The target was Cu-Zn superoxide dismutase from Maricaulis.

Target sequence: MLARTLLAFALTALAPAAMAQTPDASSENAPATVRVPISGHNGEALSGLAVFTEGPQGVLIRLRVNDLPVQARGQWHAVHLHETADCSGRGFTASGSHINPDSVAHGLLNPMGPAPADLPNIWADAAGNIHAELYATGITVTDAPGRVSLLDSDGSAIVIHAGPDDHHSQPIGGAGTRIACGAITAE

Starting binder sequence: RRRRRRRELLERLSDQEEEEFDEYEDFFSRFFRDYAANPDGFGSPSFRGFKFQLREFGAFLSDFLDRR

Predicted starting complex, target first:
């Protein structure tokens, strides 16, 4: 009876040492990243993911969207950053206006701008898909000084518009209504 | 009567015009809220931005009314 109980202790003593050894040096060097699911209006198949990666001079935004509605295909779309991490309300109105704390003019090509929310257009193909990388210099997903945090207060939203940004017209470059939204919150 | 006239005006905005009107409204609301919270943080660049946005909003309204 006693000899069988002692055999179980010998097998458990060899496992713990092999698993506790290595700090993950790659995680110490990895840039901060925020993953943002993207949705269309209620009942639409539109879905996507925006991945925000902190860089030394701004934020890289890798964007994938699928199943855009037929009327949105084969054309350019504006992408902007909005002030509130809330995609609720008809037309995503709870996301608020564009991030513009210094009240500058809208537009990447406007001498009186750009605002931190201003981004290049993205192309939707005939099949209803978007794949893009964008770089935004006026924002941060950490606490980088001199850039607007997407994660302070009420967070932020990434919004895709029905039309393209002309990069100079006020207030939104003629971008039109909001067709997709993703809430940007700390994870 | 005043409510009905305002509602009739708002119903005449296209979806794109409504989006642009909301952007201007949010800008002015944010500007006055932020000024009230920290007036000392506002200087000449802040008021240049305000005047620019006010001029653009005036042009937006003028274009809208001229189409009536």
């Amino acid at each position: 009876m006693l000899a069988r109980t002692l055999l179980a202790f010998a097998l458990t003593a060899l496992a713990p040492a092999a698993m506790a050894q290595t700090p993950d040096a790659s995680s110490e060097n990895a840039p901060a990243t925020v993953r943002v699911p993207i949705s269309g209006h209620n009942g639409e198949a539109l879905s996507g993911l925006a991945v925000f990666t902190e860089g030394p001079q701004g934020v890289l935004i890798r964007l994938r969207v699928n199943d855009l509605p037929v009327q949105a295909r084969g054309q350019w779309h504006a992408v902007h950053l909005h002030e509130t991490a809330d995609c609720s309300g008809r037309g995503f109105t709870a996301s608020g206006s564009h991030i513009n704390p210094d009240s500058v003019a809208h537009g990447l090509l406007n001498p009186m701008g750009p605002a931190p929310a201003d981004l290049p257009n993205i192309w939707a193909d005939a099949a209803g898909n978007i794949h893009a990388e964008l770089y935004a210099t006026g924002i941060t997903v950490t606490d980088a000084p001199g850039r607007v945090s997407l994660l302070d207060s009420d967070g932020s939203a990434i919004v895709i518009h029905a039309g393209p940004d002309d990069h100079h017209s006020q207030p939104i470059g003629g971008a039109g209504t909001r067709i997709a939204c993703g809430a940007i919150t700390a994870e | 009567r005043r409510r009905r006239r305002r509602r009739e005006l708002l119903e005449r905005l296209s979806d794109q015009e409504e989006e642009e009107f909301d952007e201007y409204e949010d800008f002015f609301s944010r500007f006055f809220r932020d000024y009230a919270a920290n007036p000392d943080g506002f200087g000449s660049p802040s008021f240049r931005g305000f005047k620019f946005q006010l001029r653009e909003f005036g042009a937006f309204l003028s274009d809208f009314l001229d189409r009536r």

All structures and binding outcomes described here were computed, not measured.

Trial 1 made P45R/Q53N in binder helix 3. P45 had no steady contact with the target, while Q53 hydrogen-bonded to the backbone of target V104. Computed binding fell sharply, and the starting design remained the reference, the best design so far. The variant could not be placed reliably, and this trial alone could not separate the edits.

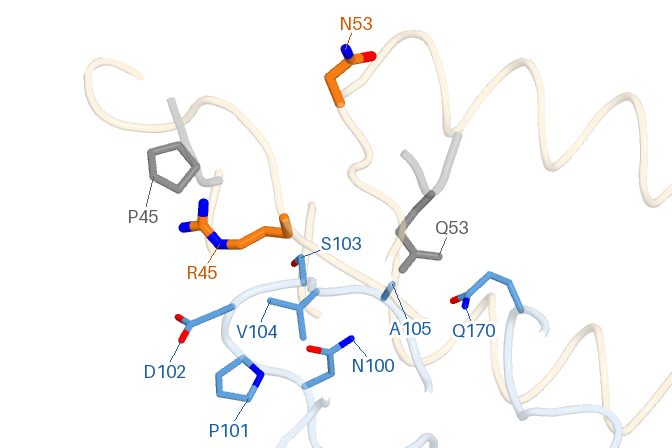
P45R/Q53N overlaid on the earlier pose near target N100 to A105, with old side chains gray, new ones orange and target residues blue. In every panel, a dashed line is a polar contact in that particular model; some don't hold up in repeat predictions, and the text doesn't count them.

Trial 2 made P45R alone, replacing the same noncontacting proline. Computed binding was about level, and the edit was not kept. R45 lay against target V104 and hydrogen-bonded to the backbones of G113 and P114. This implicated Q53N in the earlier drop, although the bond from binder Q53 to target V104 also vanished here, so its loss was a poor explanation.

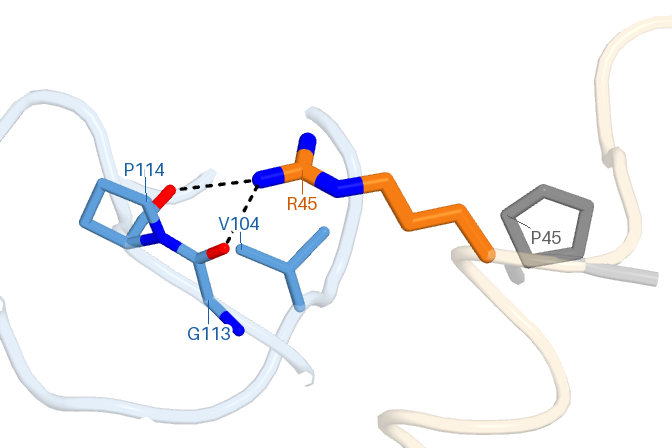
P45R beside target V104, G113 and P114, with the old binder overlaid on the new pose.

Trial 3 made E23Q in helix 2. E23 rested against target S97, H98, P171 and I172 and hydrogen-bonded to the H98 backbone. Computed binding went down, with no dependable pose. Glutamine is about the size of glutamate, so the trouble probably lay in putting a neutral amide where the carboxylate had fitted.

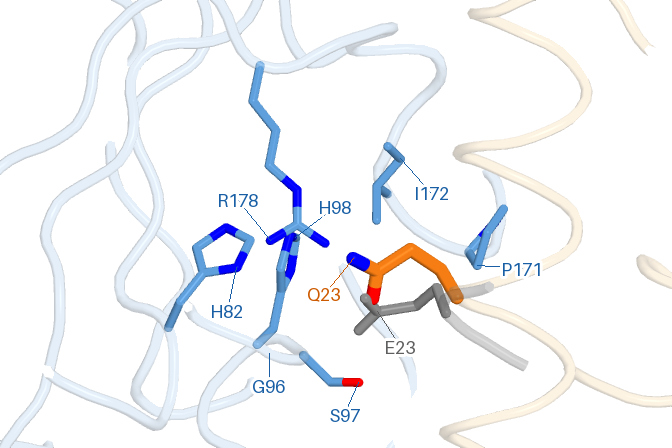
E23Q among target S97, H98, P171 and I172.

Trial 4 made F52L/E56V in helix 3, where F52 touched target A105 and both residues touched target Q170. The pair lowered computed binding and left the pose uncertain. Small hydrocarbon side chains may have been poor partners for the target's polar glutamine, but neither edit was tested alone.

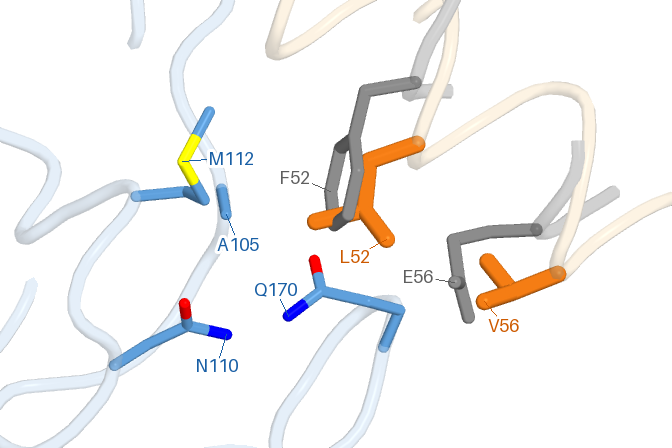
F52L/E56V near target A105, N110, M112 and Q170.

Trial 5 made P45R/F52Q, replacing the noncontacting proline and the phenylalanine that met target A105 and Q170. Computed binding went up, and this design became the reference. Q52 still touched target Q170 and added hydrogen bonds to N110 and the H168 backbone. R45 met target M112 and bonded to the G113 backbone, while binder Y24 and E56 gained bonds to the target Q170 backbone. Since P45R alone had been neutral, F52Q appeared to make the difference, at least alongside R45. Its amide probably satisfied polar groups to which a phenyl ring could offer little.

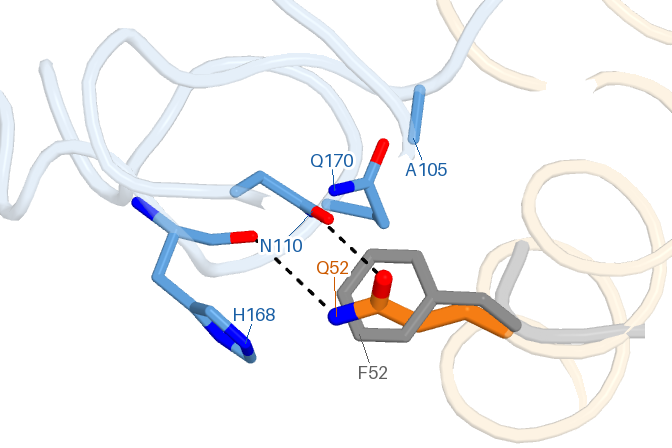
F52Q among target N110, H168 and Q170, with the old binder overlaid on the new pose.

Trial 6 made E19K/R48Q. E19, in helix 2, formed a salt bridge with target R178, and R48, in helix 3, leaned on target M112. A large drop in computed binding followed, and no reliable pose emerged. A lysine facing an arginine would be expected to turn attraction into repulsion, though R48Q may also have contributed.

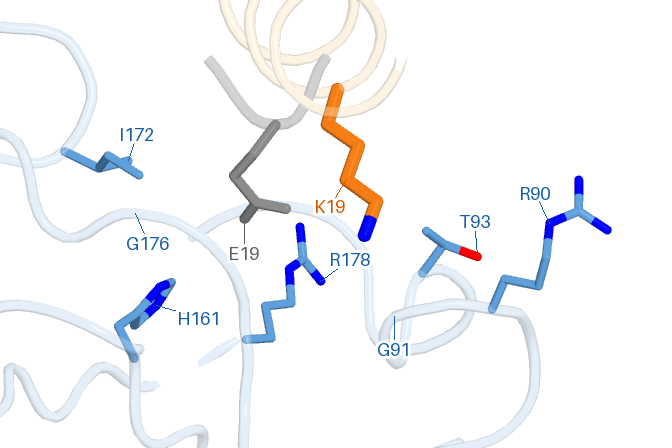
E19K overlaid on the earlier pose near target R90, I172 and R178.

Trial 7 made R48F/G49M in helix 3. R48 contacted target M112, and G49 only grazed target A105 and M112. Computed binding went down steeply, and the binder's position became uncertain. Methionine may have been too bulky for the space beside the glycine, or losing the arginine may have mattered.

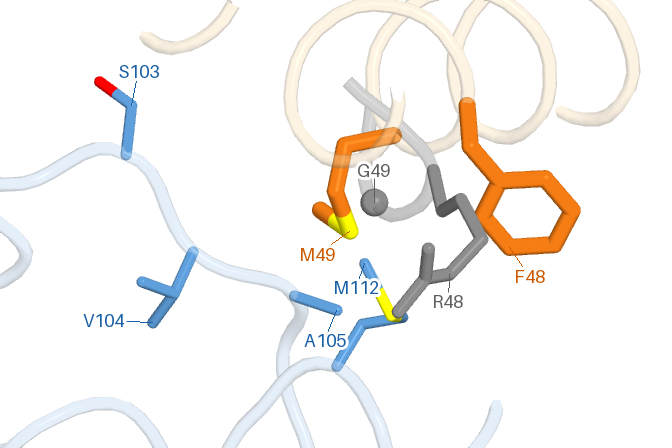
R48F/G49M near target V104, A105 and M112.

Trial 8 made E19Y/R30K in helix 2. E19 paired with target R178, while R30 formed a salt bridge with target E83 and bonded to the N100 backbone. Computed binding declined. Y19 lay along target G176, T177 and R178 without a salt bridge, and K30 kept the bridge to target E83 but only touched N100. Binder Q16, E20 and E23 also lost some packing. The ring's contacts apparently did not make up for these combined losses.

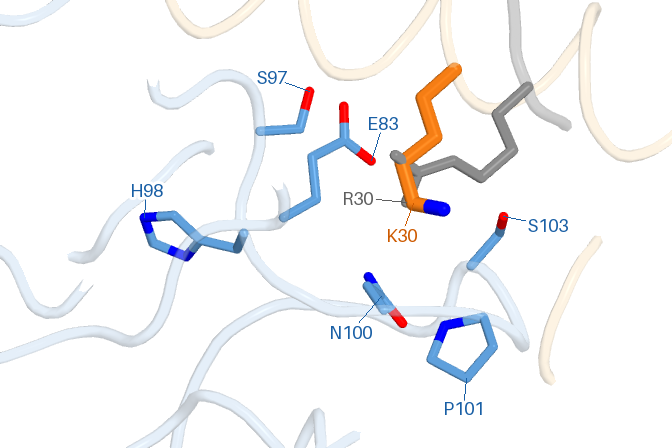
R30K near target E83, S97 and N100.

Trial 9 made E23D/R48N, shortening the glutamate that bonded to the target H98 backbone and the arginine that met target M112. Computed binding dropped a long way. Both replacements may have lacked reach, but there was no trustworthy pose to show whether either did.

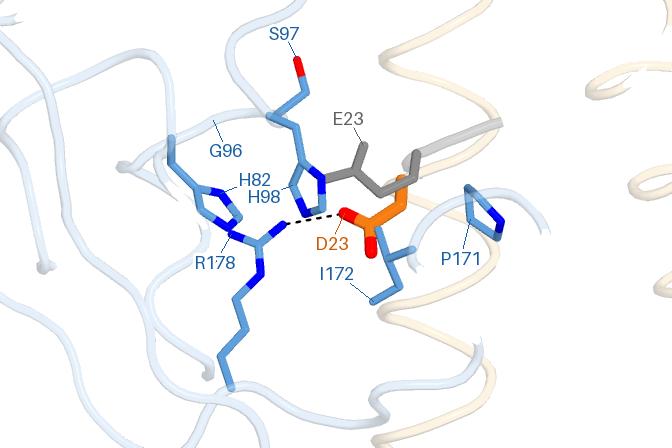
E23D near target S97, H98, I172 and R178.

Trial 10 made S46Q in helix 3, where the serine only brushed target D102 and S103. Computed binding rose sharply, and S46Q joined P45R/F52Q in the reference. Q46 hydrogen-bonded to the target D102 backbone, and binder Q52 gained contact with target M112. The longer polar side chain probably spanned a gap that serine bridged poorly.

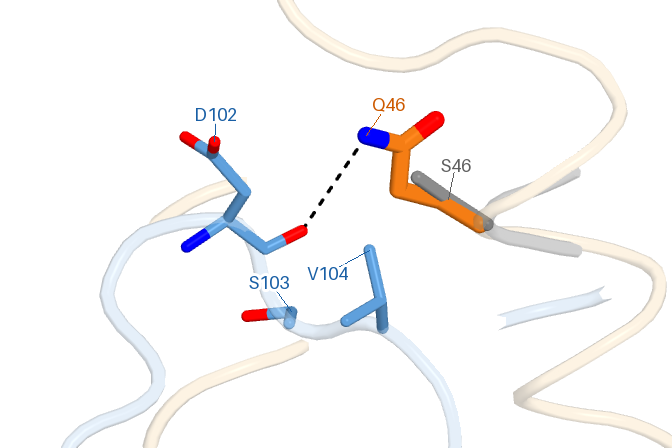
S46Q beside target D102, S103 and V104.

Trial 11 made E23A/F42L. In this reference E23 had a salt bridge to target R178 as well as its earlier contacts, and F42, in a binder loop, touched target S103. Computed binding hardly moved, and neither edit was kept. A23 touched only target P171, L42 made no steady contact, and binder D34 gained a hydrogen bond to target S103. The glutamate was therefore dispensable in this setting. The contacts did not explain why alanine was tolerated when glutamine had not been, although the reference had changed in between.

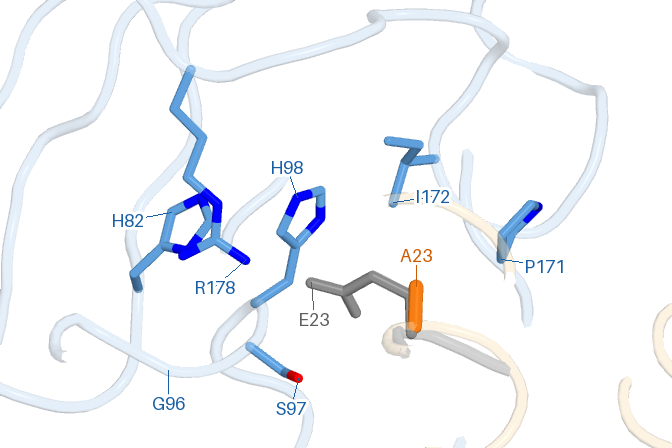
E23A near target H98, P171, I172 and R178.

Trial 12 made D22H in helix 2, at an aspartate that had only marginal contact with target S97. There was little change in computed binding, and the reference stood. H22 found no steady partner, which suggested that the position lay outside the working interface.

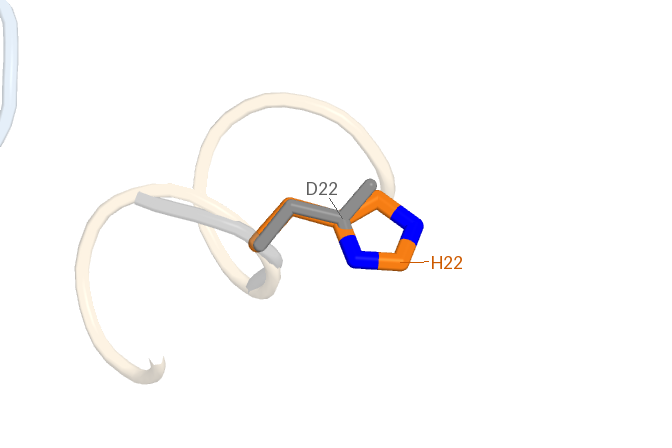
D22H, with no target residue close enough to be drawn.

Trial 13 made E19A, at the glutamate that lay against target R178 and paired with its charge. Computed binding fell heavily, and the variant had no reliable pose. This single edit showed that the predicted interface depended on E19, most likely through the salt bridge. That reading also fitted the earlier variants carrying lysine or tyrosine here.

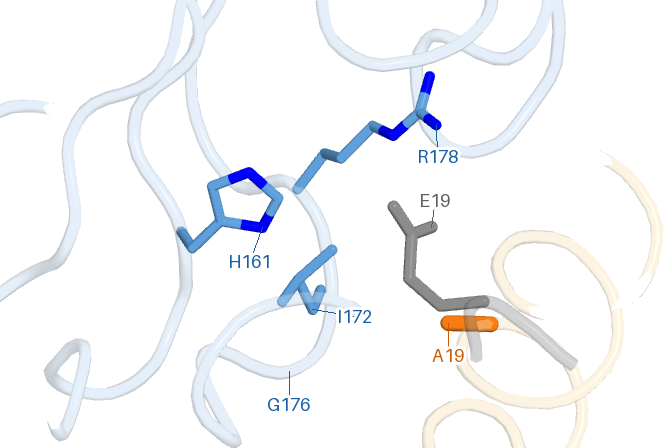
E19A near target H161, I172, G176 and R178.

Trial 14 made E56D in helix 3. E56 touched target Q170 and hydrogen-bonded to its backbone. The edit sent computed binding far down. Yet D56 kept both interactions, and the only contact lost was between binder Q52 and target M112. The shorter side chain may have shifted the helix, but the contacts did not account for so large a fall.

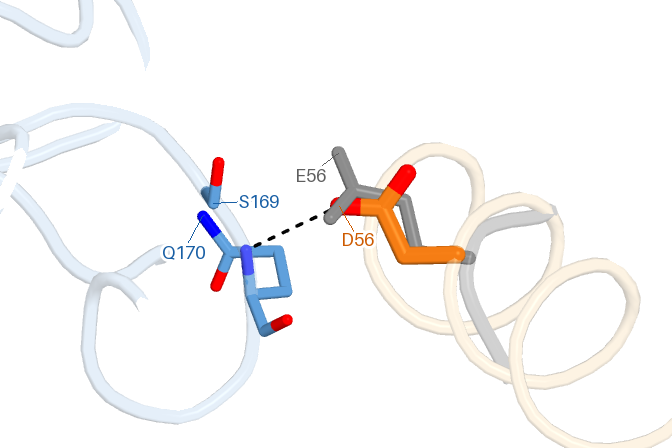
E56D beside target S169 and Q170.

Trial 15 made E19W/F42N, replacing the salt-bridge partner of target R178 and the loop residue that met target S103. Computed binding was much lower, and the binder could not be placed with confidence. Removal of the charge at binder position 19 was a plausible cause, given E19A, though the share of F42N was unknown.

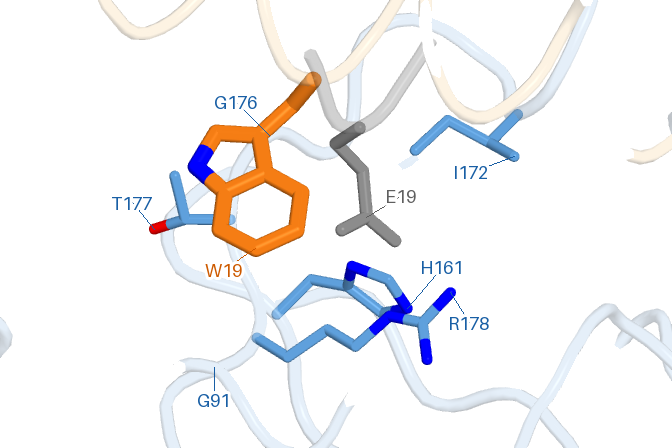
E19W near target I172, G176, T177 and R178.

Trial 16 made E56Y, again at the glutamate bonded to the target Q170 backbone. Computed binding held roughly steady, and the edit was not adopted. Y56 lost that bond but lay against target S169 and Q170. Binder Q52 traded its bond to the target H168 backbone for one to Q170. Since tyrosine was tolerated and aspartate was not, reach seemed to matter more than charge here.

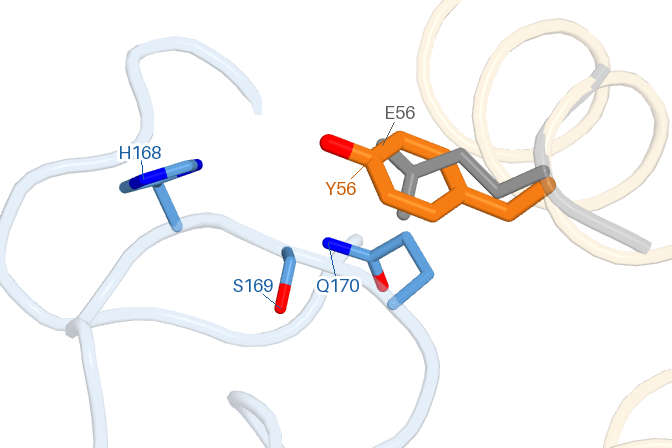
E56Y beside target H168, S169 and Q170.

Trial 17 made E20D/G49A. E20, in helix 2, rested on target P171 and I172, and G49 scarcely reached target A105 and M112. Computed binding increased, and both edits entered the reference. D20 touched only target P171, while A49 settled against target V104 and A105. Binder R45 and Q46 gained contacts with target V104 and S103, respectively. Alanine may have filled a small gap and steadied the helix, but the gain could not be assigned to either edit.

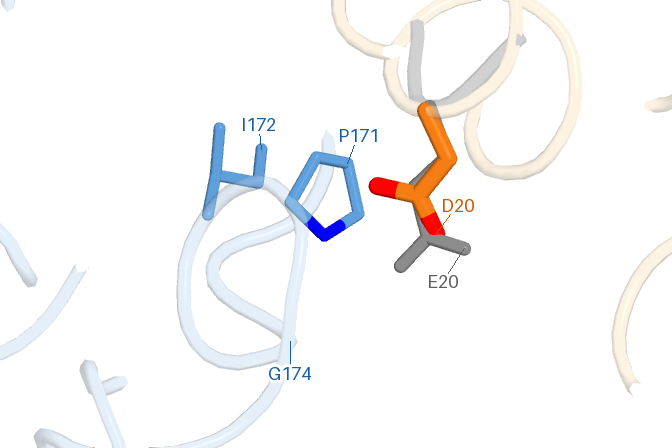
E20D near target P171, I172 and G174.

Trial 18 made E18L/Y24F in helix 2. E18 had no steady target contact, whereas Y24 lay on target Q170 and P171 and hydrogen-bonded to the Q170 backbone. Computed binding stayed about the same, and the reference was retained. L18 also lacked a steady contact, and F24 kept the packing without the bond, suggesting that the hydroxyl added little.

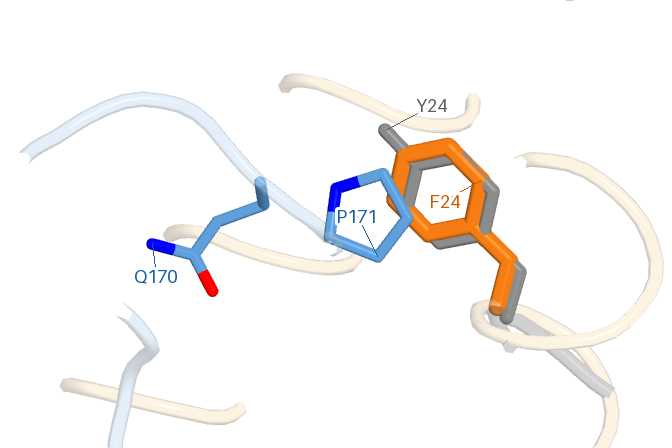
Y24F beside target Q170 and P171.

The best design overall came from trial 17 and carried E20D/P45R/S46Q/G49A/F52Q. Its computed binding was far above that of the starting design, and its interface was predicted with confidence.

Final binder sequence: RRRRRRRELLERLSDQEEEDFDEYEDFFSRFFRDYAANPDGFGSRQFRAFKQQLREFGAFLSDFLDRR

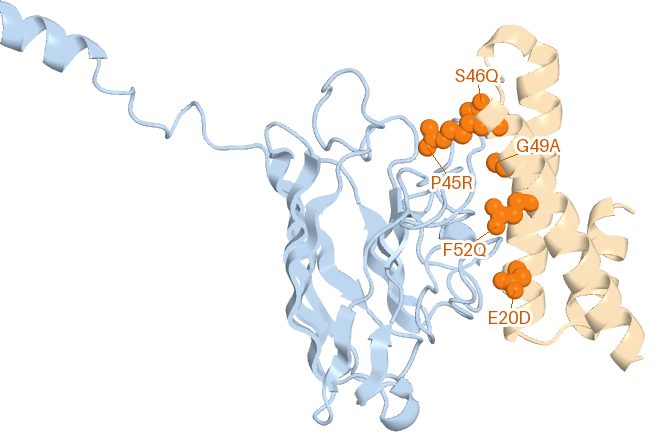
The whole final complex, with the target pale blue, the binder pale orange and side chains that differ from the start shown as orange spheres.

The predictions favored a binder that laid helices 2 and 3 across a site made mostly of target loops. On helix 2, the clearest preference was for glutamate at position 19, facing target R178. Binder R30 paired with target E83, and binder D15 with target R90, though neither was tested alone. Either tyrosine or phenylalanine at binder position 24 covered target Q170 and P171. Binder E23 was well connected and fared poorly as glutamine, yet alanine was tolerated alongside F42L.

On helix 3, the predictions favored glutamines at positions 46 and 52, whose amides reached target N110 and the backbones of D102 and H168. They also favored a small alanine at binder position 49, introduced together with aspartate at 20, and a side chain with the reach of glutamate or tyrosine at 56. The binder edits to avoid were removal of the acid at 19, shortening of E56 to aspartate and probably shortening of Q53 to asparagine. Every variant that replaced binder R48 also had much lower computed binding, but each carried another edit, so the case for keeping that arginine against target M112 remained suggestive.